# A nanobody against the UPF0102 protein COT89_01865

An arginine projects from a strand of COT89_01865, a UPF0102 protein from Candidatus Colwellbacteria, beside a hydrophobic patch ringed by charged residues. The binder facing this site is a 117-residue nanobody. All structures and outcomes here come from computation, not from experiment.

Target sequence: MSKHIGLGRLGENIAVHYLEKEGHRIIERNYRKRYGELDVVALAPDKTLVFVEVKTVSGPEPRIAGEDQMTTSKLKKLRRMAEIYANNEKDLSNRSWRIDLITITTEGKEARVRHYKNI

Starting nanobody: DVQLVESGGGVVQPGGSLRLSCVASGYSISSFNMGWYRQAPGKEREKVAHIFRDGETLYADSAKGRFTISRDESKNTVYLQMNSLRPEDTAAYYCRATDIRINIDYWGQGTLVTVSS

Folding the sequences together gives this model.
């Protein structure tokens, strides 16, 4: 019996698949605390700690650049979450880290992935 | 369907050692990120150790240098070797298997570790 999956969860699954194909290791998904959320936490091939925000859209491709899709308030919140996360474990506390955006644009059965690094 | 069964917990004096085992059934552990978590009374469950599908490991600050996560794919088993145990390591220890591609988690029932004089 197939299970129904929402658009946001499908987009996240696609983003995780993309990241792994690009040599990332996924540490965890959907990290939630009362002060914020992180969609995907990963290690890049060069061992940089990467916090990936995933946005799924349908229809025409957005004309706005990747970092313009993020509000200043949201990005500030993500940076604070990233700093806290990076300092919680010794293996992670001395790593460079960055925030990336992945957008998933769905068109029927197909999906287009765009990866905006270091936003 | 994946089932995880932990064993190896018990009572040990400070400075002692224990090895926890987590036997998986249903699927090969090579398909999952595997991890050990613990929960002391009155506290939130916390990550202790993590092993990626490719064998790379990460440790919580409290565990690094004392605990080692490892796996034996021929026995479909994940281990946590715990050395130099302290009273603050007293907790229920849980094994976790995660299919990160579809974000599905499986948890064991837990095994109790008590470190006391």
């Amino acid at each position: 019996m197939s299970k129904h999956i929402g658009l946001g969860r499908l987009g996240e699954n696609i983003a995780v698949h993309y990241l792994e194909k690009e040599g990332h290791r996924i540490i965890e998904r959907n990290y939630r605390k009362r002060y914020g959320e992180l969609d995907v936490v990963a290690l890049a091939p060069d061992k940089t700690l990467v916090f990936v925000e995933v946005k799924t859209v349908s229809g025409p491709e957005p004309r706005i650049a990747g970092e313009d899709q993020m509000t200043t308030s949201k990005l500030k919140k993500l940076r604070r979450m990233a700093e806290i996360y990076a300092n919680n474990e010794k293996d992670l506390s001395n790593r460079s880290w960055r925030i990336d955006l992945i957008t998933i644009t769905t068109e029927g059965k197909e999906a287009r992935v765009r990866h905006y690094k270091n936003i | 369907d994946v089932q995880l069964v932990e064993s190896g917990g018990g009572v040990v004096q400070p400075g002692g050692s224990l090895r926890l085992s987590c036997v998986a059934s249903g699927y090969s552990i090579s398909s999952f990120n595997m991890g050990w978590y613990r929960q002391a009374p009155g506290k939130e469950r916390e990550k202790v150790a993590h092993i990626f599908r490719d064998g790379e490991t990460l440790y919580a600050d409290s565990a690094k240098g004392r605990f080692t996560i490892s796996r034996d794919e021929s026995k479909n088993t994940v281990y946590l070797q715990m050395n130099s145990l302290r009273p603050e390591d007293t907790a229920a220890y849980y094994c976790r298997a995660t299919d990160i591609r579809i974000n599905i988690d499986y948890w064991g029932q837990g095994t109790l570790v008590t470190v006391s004089s």

Numbering is sequential along each chain, not by an antibody scheme. The arginine is target R25, and the patch includes target I27 and L43. The nanobody's CDR2 covers them, while CDR3 follows the target strand from I26 to R29. All swaps are in the nanobody. Each variant is built on and compared with the baseline, the best design so far.

## Y59M + I100Y + I102F

All three original residues form backbone hydrogen bonds: Y59 in CDR2 to target D91, and I100 and I102 in CDR3 to target R29 and R9. I100 also rests on target I26.

The variant is predicted to weaken binding sharply, and the model cannot place it reliably. Backbone bonds can survive a swap, but two new rings may crowd the loop that positions them.

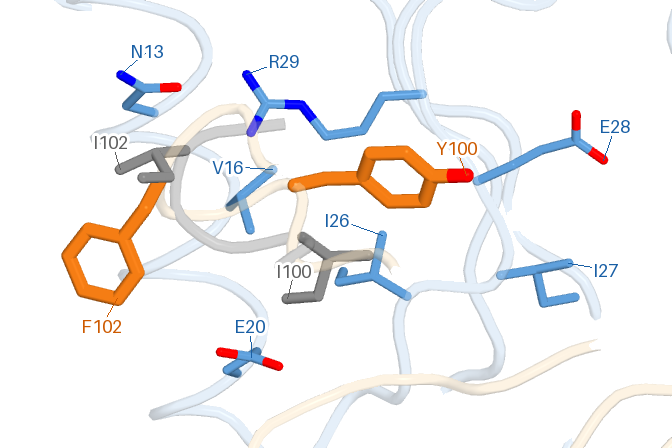
I100Y and I102F, overlaid on the baseline pose near target I26 and R29, with old side chains gray, new ones orange and target residues blue. Here and below, any dashes link polar atoms that lie close in one sampled model; a bond that most other predictions lack is treated as absent in the text.

## F52L + I102W + N103D

F52 in CDR2 lies against target R25, I27 and L43. I102 bonds through its backbone to target R9, and N103 touches target R29 and hydrogen-bonds to N30.

These swaps are expected to hurt badly, leaving no dependable pose. Leucine may cover the patch less well than a ring, or tryptophan may be too bulky.

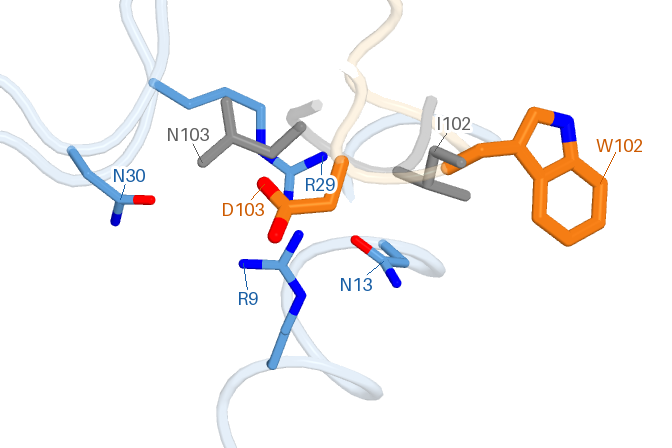
N103D and I102W, overlaid on the baseline pose near target R9, R29 and N30.

## E56Y + T98I + I104T

E56 in CDR2 leans on target R25. T98 and I104 in CDR3 make no lasting contact.

This combination is predicted to improve binding and becomes the baseline. Y56 keeps R25 and also reaches target L43 and K47, although nanobody Y59 and K64 lose contacts with target D91. A broad ring suits the long carbon stems of arginine and lysine, which makes tyrosine the likeliest contributor. I98 and T104 still lack steady contacts, but their effects cannot be separated from it.

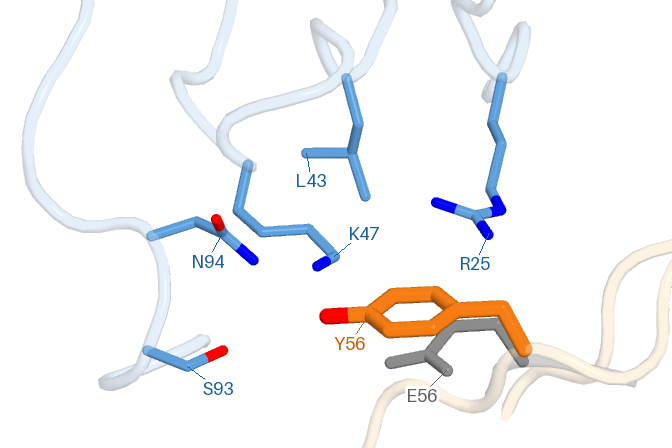
E56Y with target R25, L43 and K47.

## N103R + D105S

N103 meets target R29 and N30, while D105, further along CDR3, has no steady partner.

The pair is predicted to impair binding. R103 keeps the hydrogen bond to N30 and adds a salt bridge to target E12, but sits near the positive charges of target R9, R29 and R32. Elsewhere, nanobody R96 and I98 engage target E28, and D61 leaves target K90. Adding a positive charge while removing a negative one may be costly beside so many arginines.

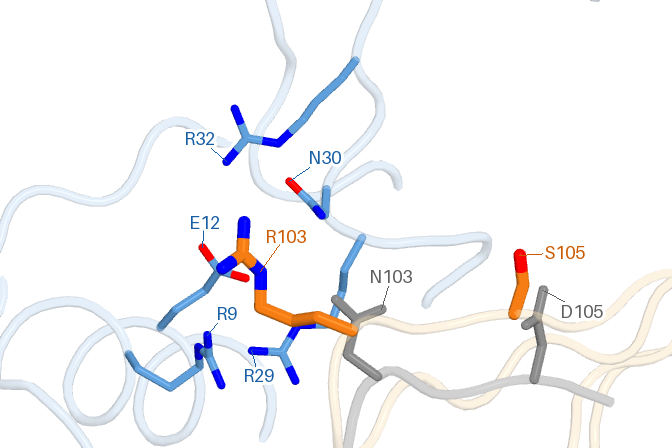
N103R and D105S with target R9, E12, R29 and R32.

## Y56K + Y59V

Y56 spans target R25, L43 and K47, and Y59 only grazes target K90 and D91.

Predicted binding weakens greatly, and the placement becomes uncertain. Lysine gives up the ring and brings positive charge toward two basic residues, a plausible cause, though V59 may contribute.

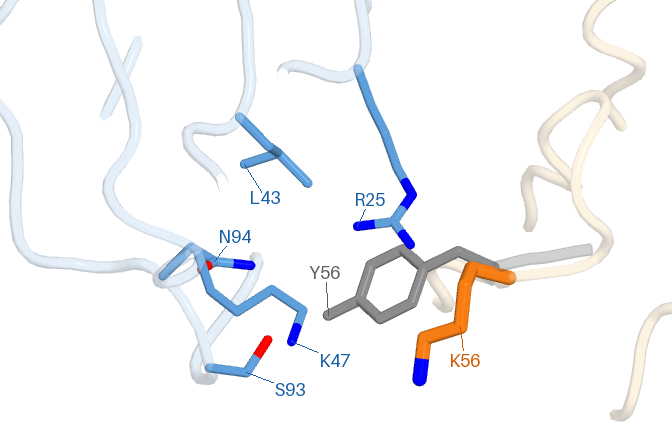
Y56K, overlaid on the baseline pose near target R25, L43 and K47.

## N33V + I100M

N33 in CDR1 hydrogen-bonds to the backbone of target I26. I100 fits against target I26, E28 and R29.

The change is expected to hurt severely, with no trustworthy pose. Valine's side chain cannot hydrogen-bond, and flexible methionine may brace the loop less well than isoleucine.

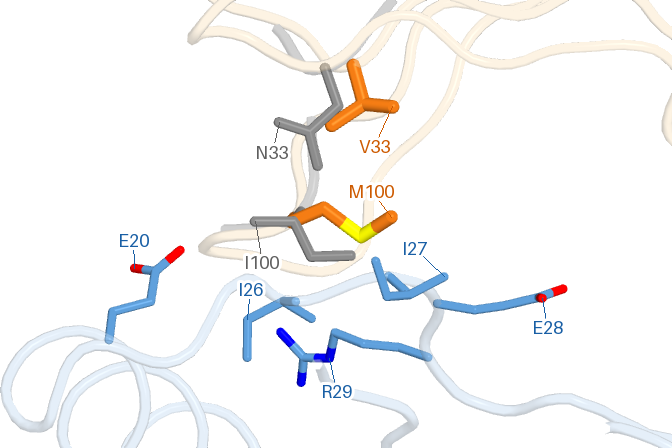
I100M and N33V with target I26, E28 and R29.

## F52I + L58M + I100F

F52 covers target R25 and I27, L58 in CDR2 touches target L43, and I100 lies along the target strand.

Together these are predicted to impair binding heavily, and no convincing complex emerges. All three positions stay hydrophobic, which suggests that shape matters for at least one.

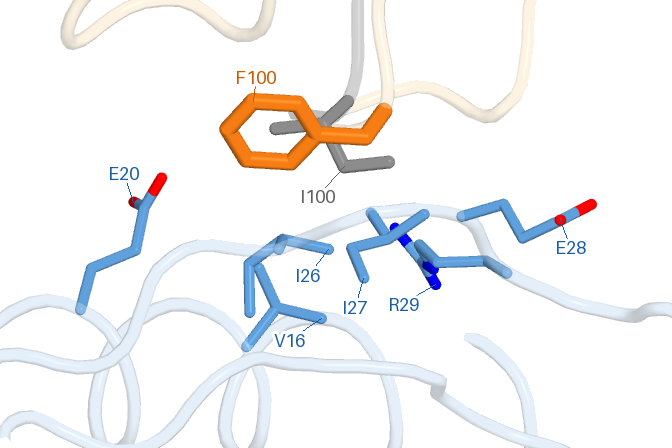
I100F with target I26, E28 and R29.

## D54F + Y56D + I100Y

D54 in CDR2 forms a salt bridge with target R25, which Y56 also touches. I100 holds the target strand around R29.

A large predicted loss of binding follows, without a reliable pose. Removing the acid at 54, losing the ring at 56 or crowding position 100 could each explain it.

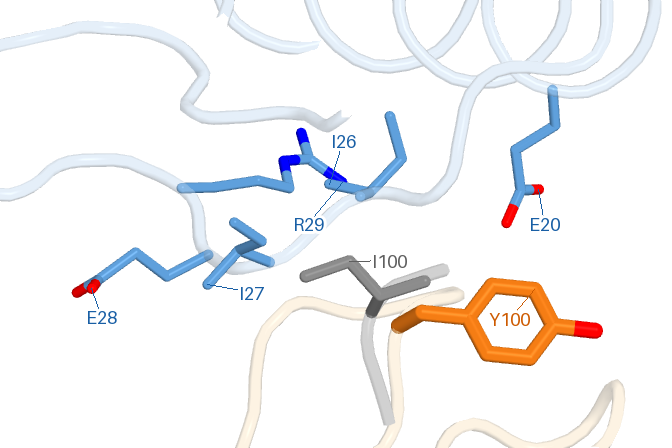
I100Y, overlaid on the baseline pose near target I26, E28 and R29.

## D54E + Y56I + R101K

D54 and Y56 both contact target R25, and R101 in CDR3 makes a backbone hydrogen bond to target R29.

Although every charge is preserved, the variant is predicted to weaken binding greatly and its position is unresolved. Glutamate's extra length may misalign the salt bridge, or isoleucine may fall short of tyrosine's reach.

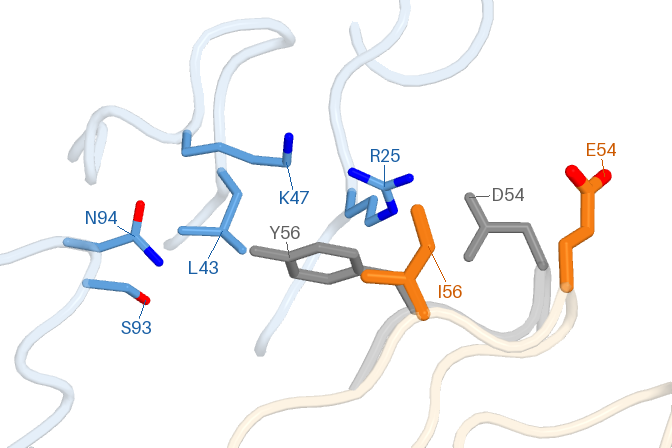
Y56I and D54E, overlaid on the baseline pose near target R25, L43 and K47.

## Y56W + L58E

Y56 and L58 both lie against target L43, with Y56 extending to target R25 and K47.

These swaps are expected to hurt considerably, and the modelled pose is doubtful. Glutamate would put a charge on the hydrophobic patch near acidic target D91, so tryptophan need not be the cause.

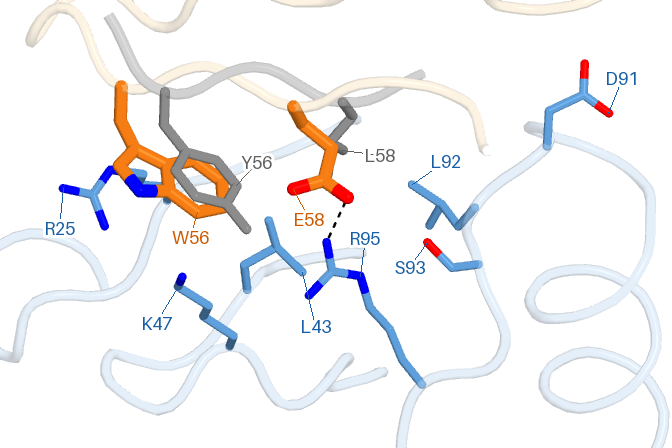
Y56W and L58E with target R25, L43 and D91.

## F52N + L58N

F52 and L58 together cover target I27 and L43, with F52 also against target R25.

Predicted binding falls steeply, and the model settles on no clear arrangement. Two small polar amides probably leave the hydrophobic patch poorly covered.

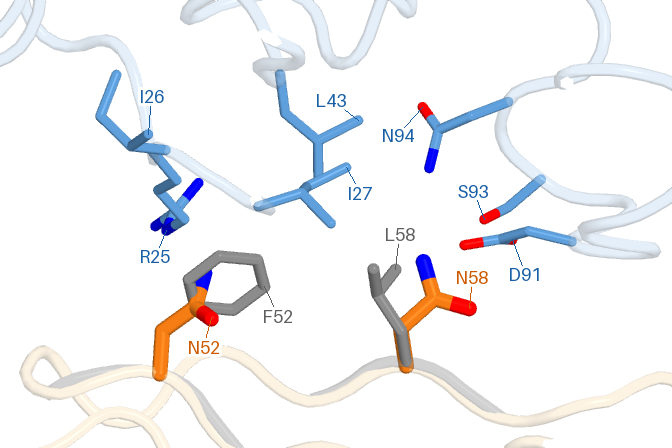
L58N and F52N, overlaid on the baseline pose near target R25, I27 and L43.

## Y59S + I102L + N103R

Y59 brushes target K90 and D91, I102 brushes target R29, and N103 contacts target R29 and N30.

The set is predicted to strengthen binding and becomes the baseline. S59 restores the backbone hydrogen bond to D91, while L102 has no steady contact. R103 again pairs with target E12 and bonds to N30, resting against R9 and R29 despite their like charge. Nanobody N33 gains a bond to the backbone of target I27 and R96 a salt bridge to target E28, while R101 loses its bond to R29.

Since N103R fared worse alongside D105S, its companions evidently matter. Keeping D105 may help balance the added charge.

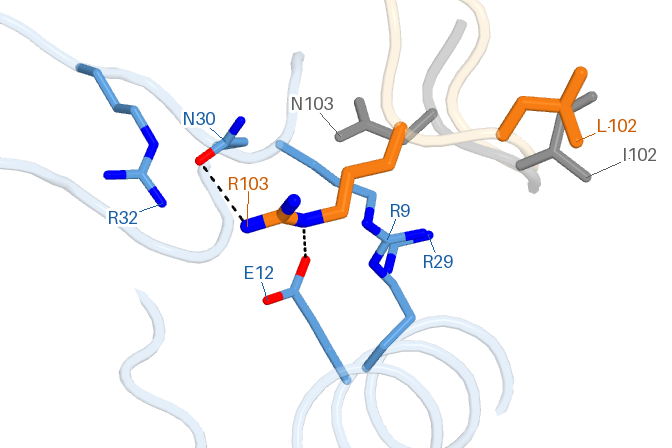
N103R and I102L with target R9, E12, R29 and N30.

## S59L + R101Q

S59 bonds through its backbone to target D91, and R101 only skims target N13 and R29.

The pair is expected to help and is carried forward as the baseline. L59 loses the bond and just grazes target K90 and D91, while Q101 lightly touches target E20 and R29. These contacts do not explain the gain, though removing positive charge near R29 might.

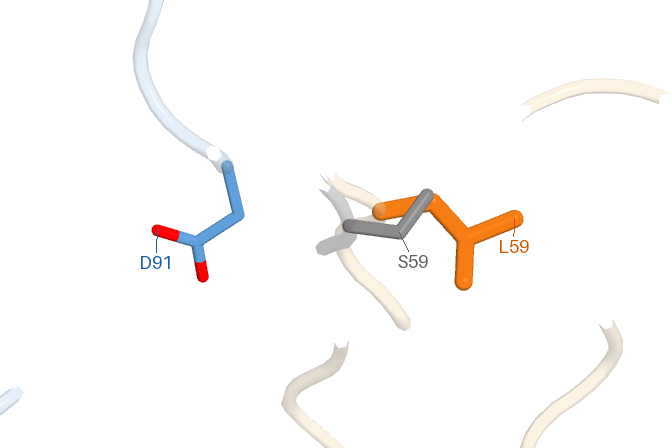
S59L with target D91.

## F32L + Q101R + D105S

F32 in CDR1 and D105 have no steady partners, and Q101 sits loosely by target E20 and R29.

Predicted binding is essentially unchanged, so the baseline stays. R101 skims target N13 and R29, and L32 and S105 make no lasting contact, consistent with positions at the margin of the interface.

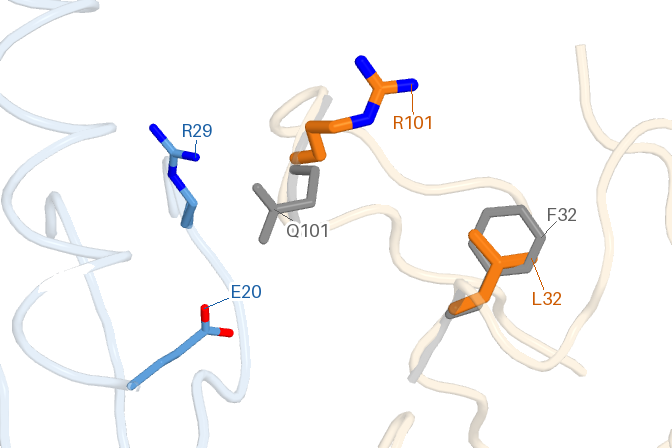
Q101R and F32L with target E20 and R29.

## Q101R + D105S

The same two CDR3 swaps now come without F32L, again replacing a lightly touching glutamine and an unpaired aspartate.

This variant is predicted to weaken binding. R101 only brushes target R29, and S105 finds no steady partner. A more positive CDR3 may be unwelcome here, but F32L appears to offset any such cost, for reasons the contacts do not show.

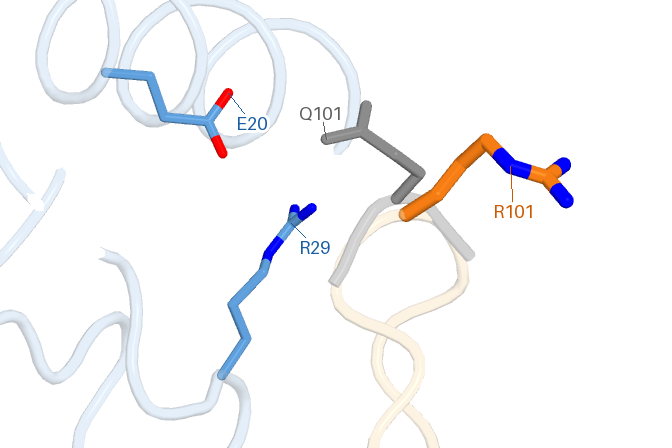
Q101R with target E20 and R29.

## Y56E + L59N + R103H

Y56 rests on target R25 and K47, L59 grazes target K90 and D91, and R103 pairs with target E12 while contacting R9, R29 and N30.

The swaps are predicted to impair binding greatly. E56 forms salt bridges with both R25 and K47, and N59 touches D91. H103 keeps R29 and N30 but loses E12 and R9. The salt bridge between nanobody K47 and target E89 also goes, as does some packing by D54 and I100. The new charge pairs apparently cannot make up for these losses.

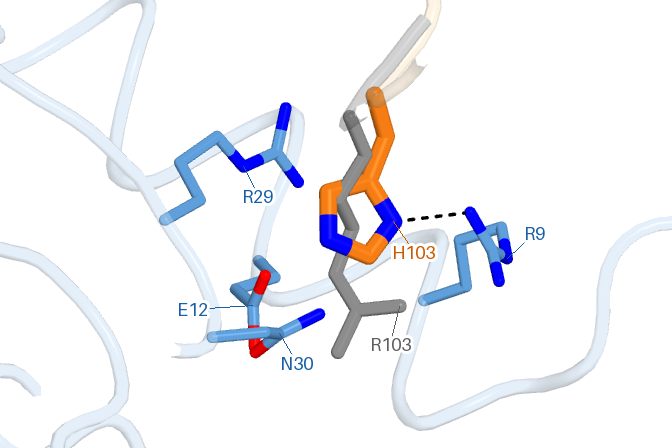
R103H with target R9, E12, R29 and N30.

## D54G + R103S

D54 pairs with target R25, and R103 with target E12.

The variant is expected to hurt substantially, and the model finds no secure placement. Neither glycine nor serine can form a salt bridge, so both CDR2 and CDR3 probably lose an anchor.

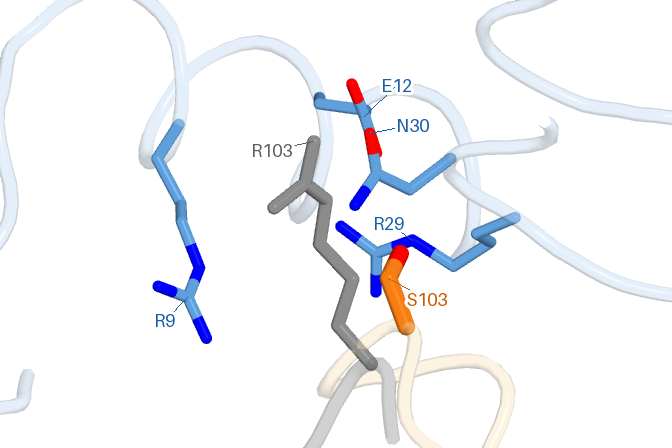
R103S, overlaid on the baseline pose near target R9, E12, R29 and N30.

## The resulting design

The best design is the baseline reached with S59L + R101Q. Relative to the start, it carries E56Y + Y59L + T98I + R101Q + I102L + N103R + I104T. It is predicted to bind far better, with moderate confidence in the modelled interface.

Final sequence: DVQLVESGGGVVQPGGSLRLSCVASGYSISSFNMGWYRQAPGKEREKVAHIFRDGYTLLADSAKGRFTISRDESKNTVYLQMNSLRPEDTAAYYCRAIDIQLRTDYWGQGTLVTVSS

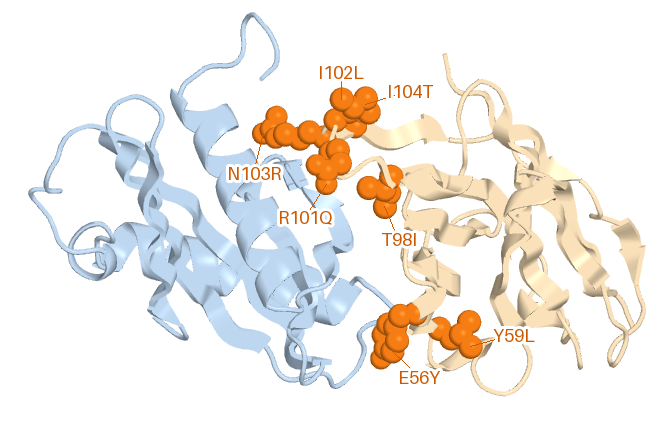
The whole final complex, with the target pale blue, the nanobody pale orange and side chains that differ from the start as orange spheres.

## What this target wants

Every variant combines swaps, so preferences at single positions are inferences.

Around target R25, I27 and L43, the predictions favor aromatic F52 and Y56, hydrophobic L58, and the short acid D54 paired with R25. Along the target strand, they favor keeping N33 for its hydrogen bonds to the backbone and branched I100 against I26 and E28.

Charge pairs line the edges of the final model: nanobody R53 with target E20, R96 with E28, K47 with E89 and D91, and R103 with E12. R103 is favored in a CDR3 that keeps D105, and neutral Q101 accompanies it in the best design. Position 59 accepts tyrosine, serine or leucine.

The predictions argue against polar replacements at 52 and 58, bulky rings at 100 and 102, and giving up D54 or Y56. They also suggest caution in adding net positive charge to CDR3 beside target R9, R29 and R32.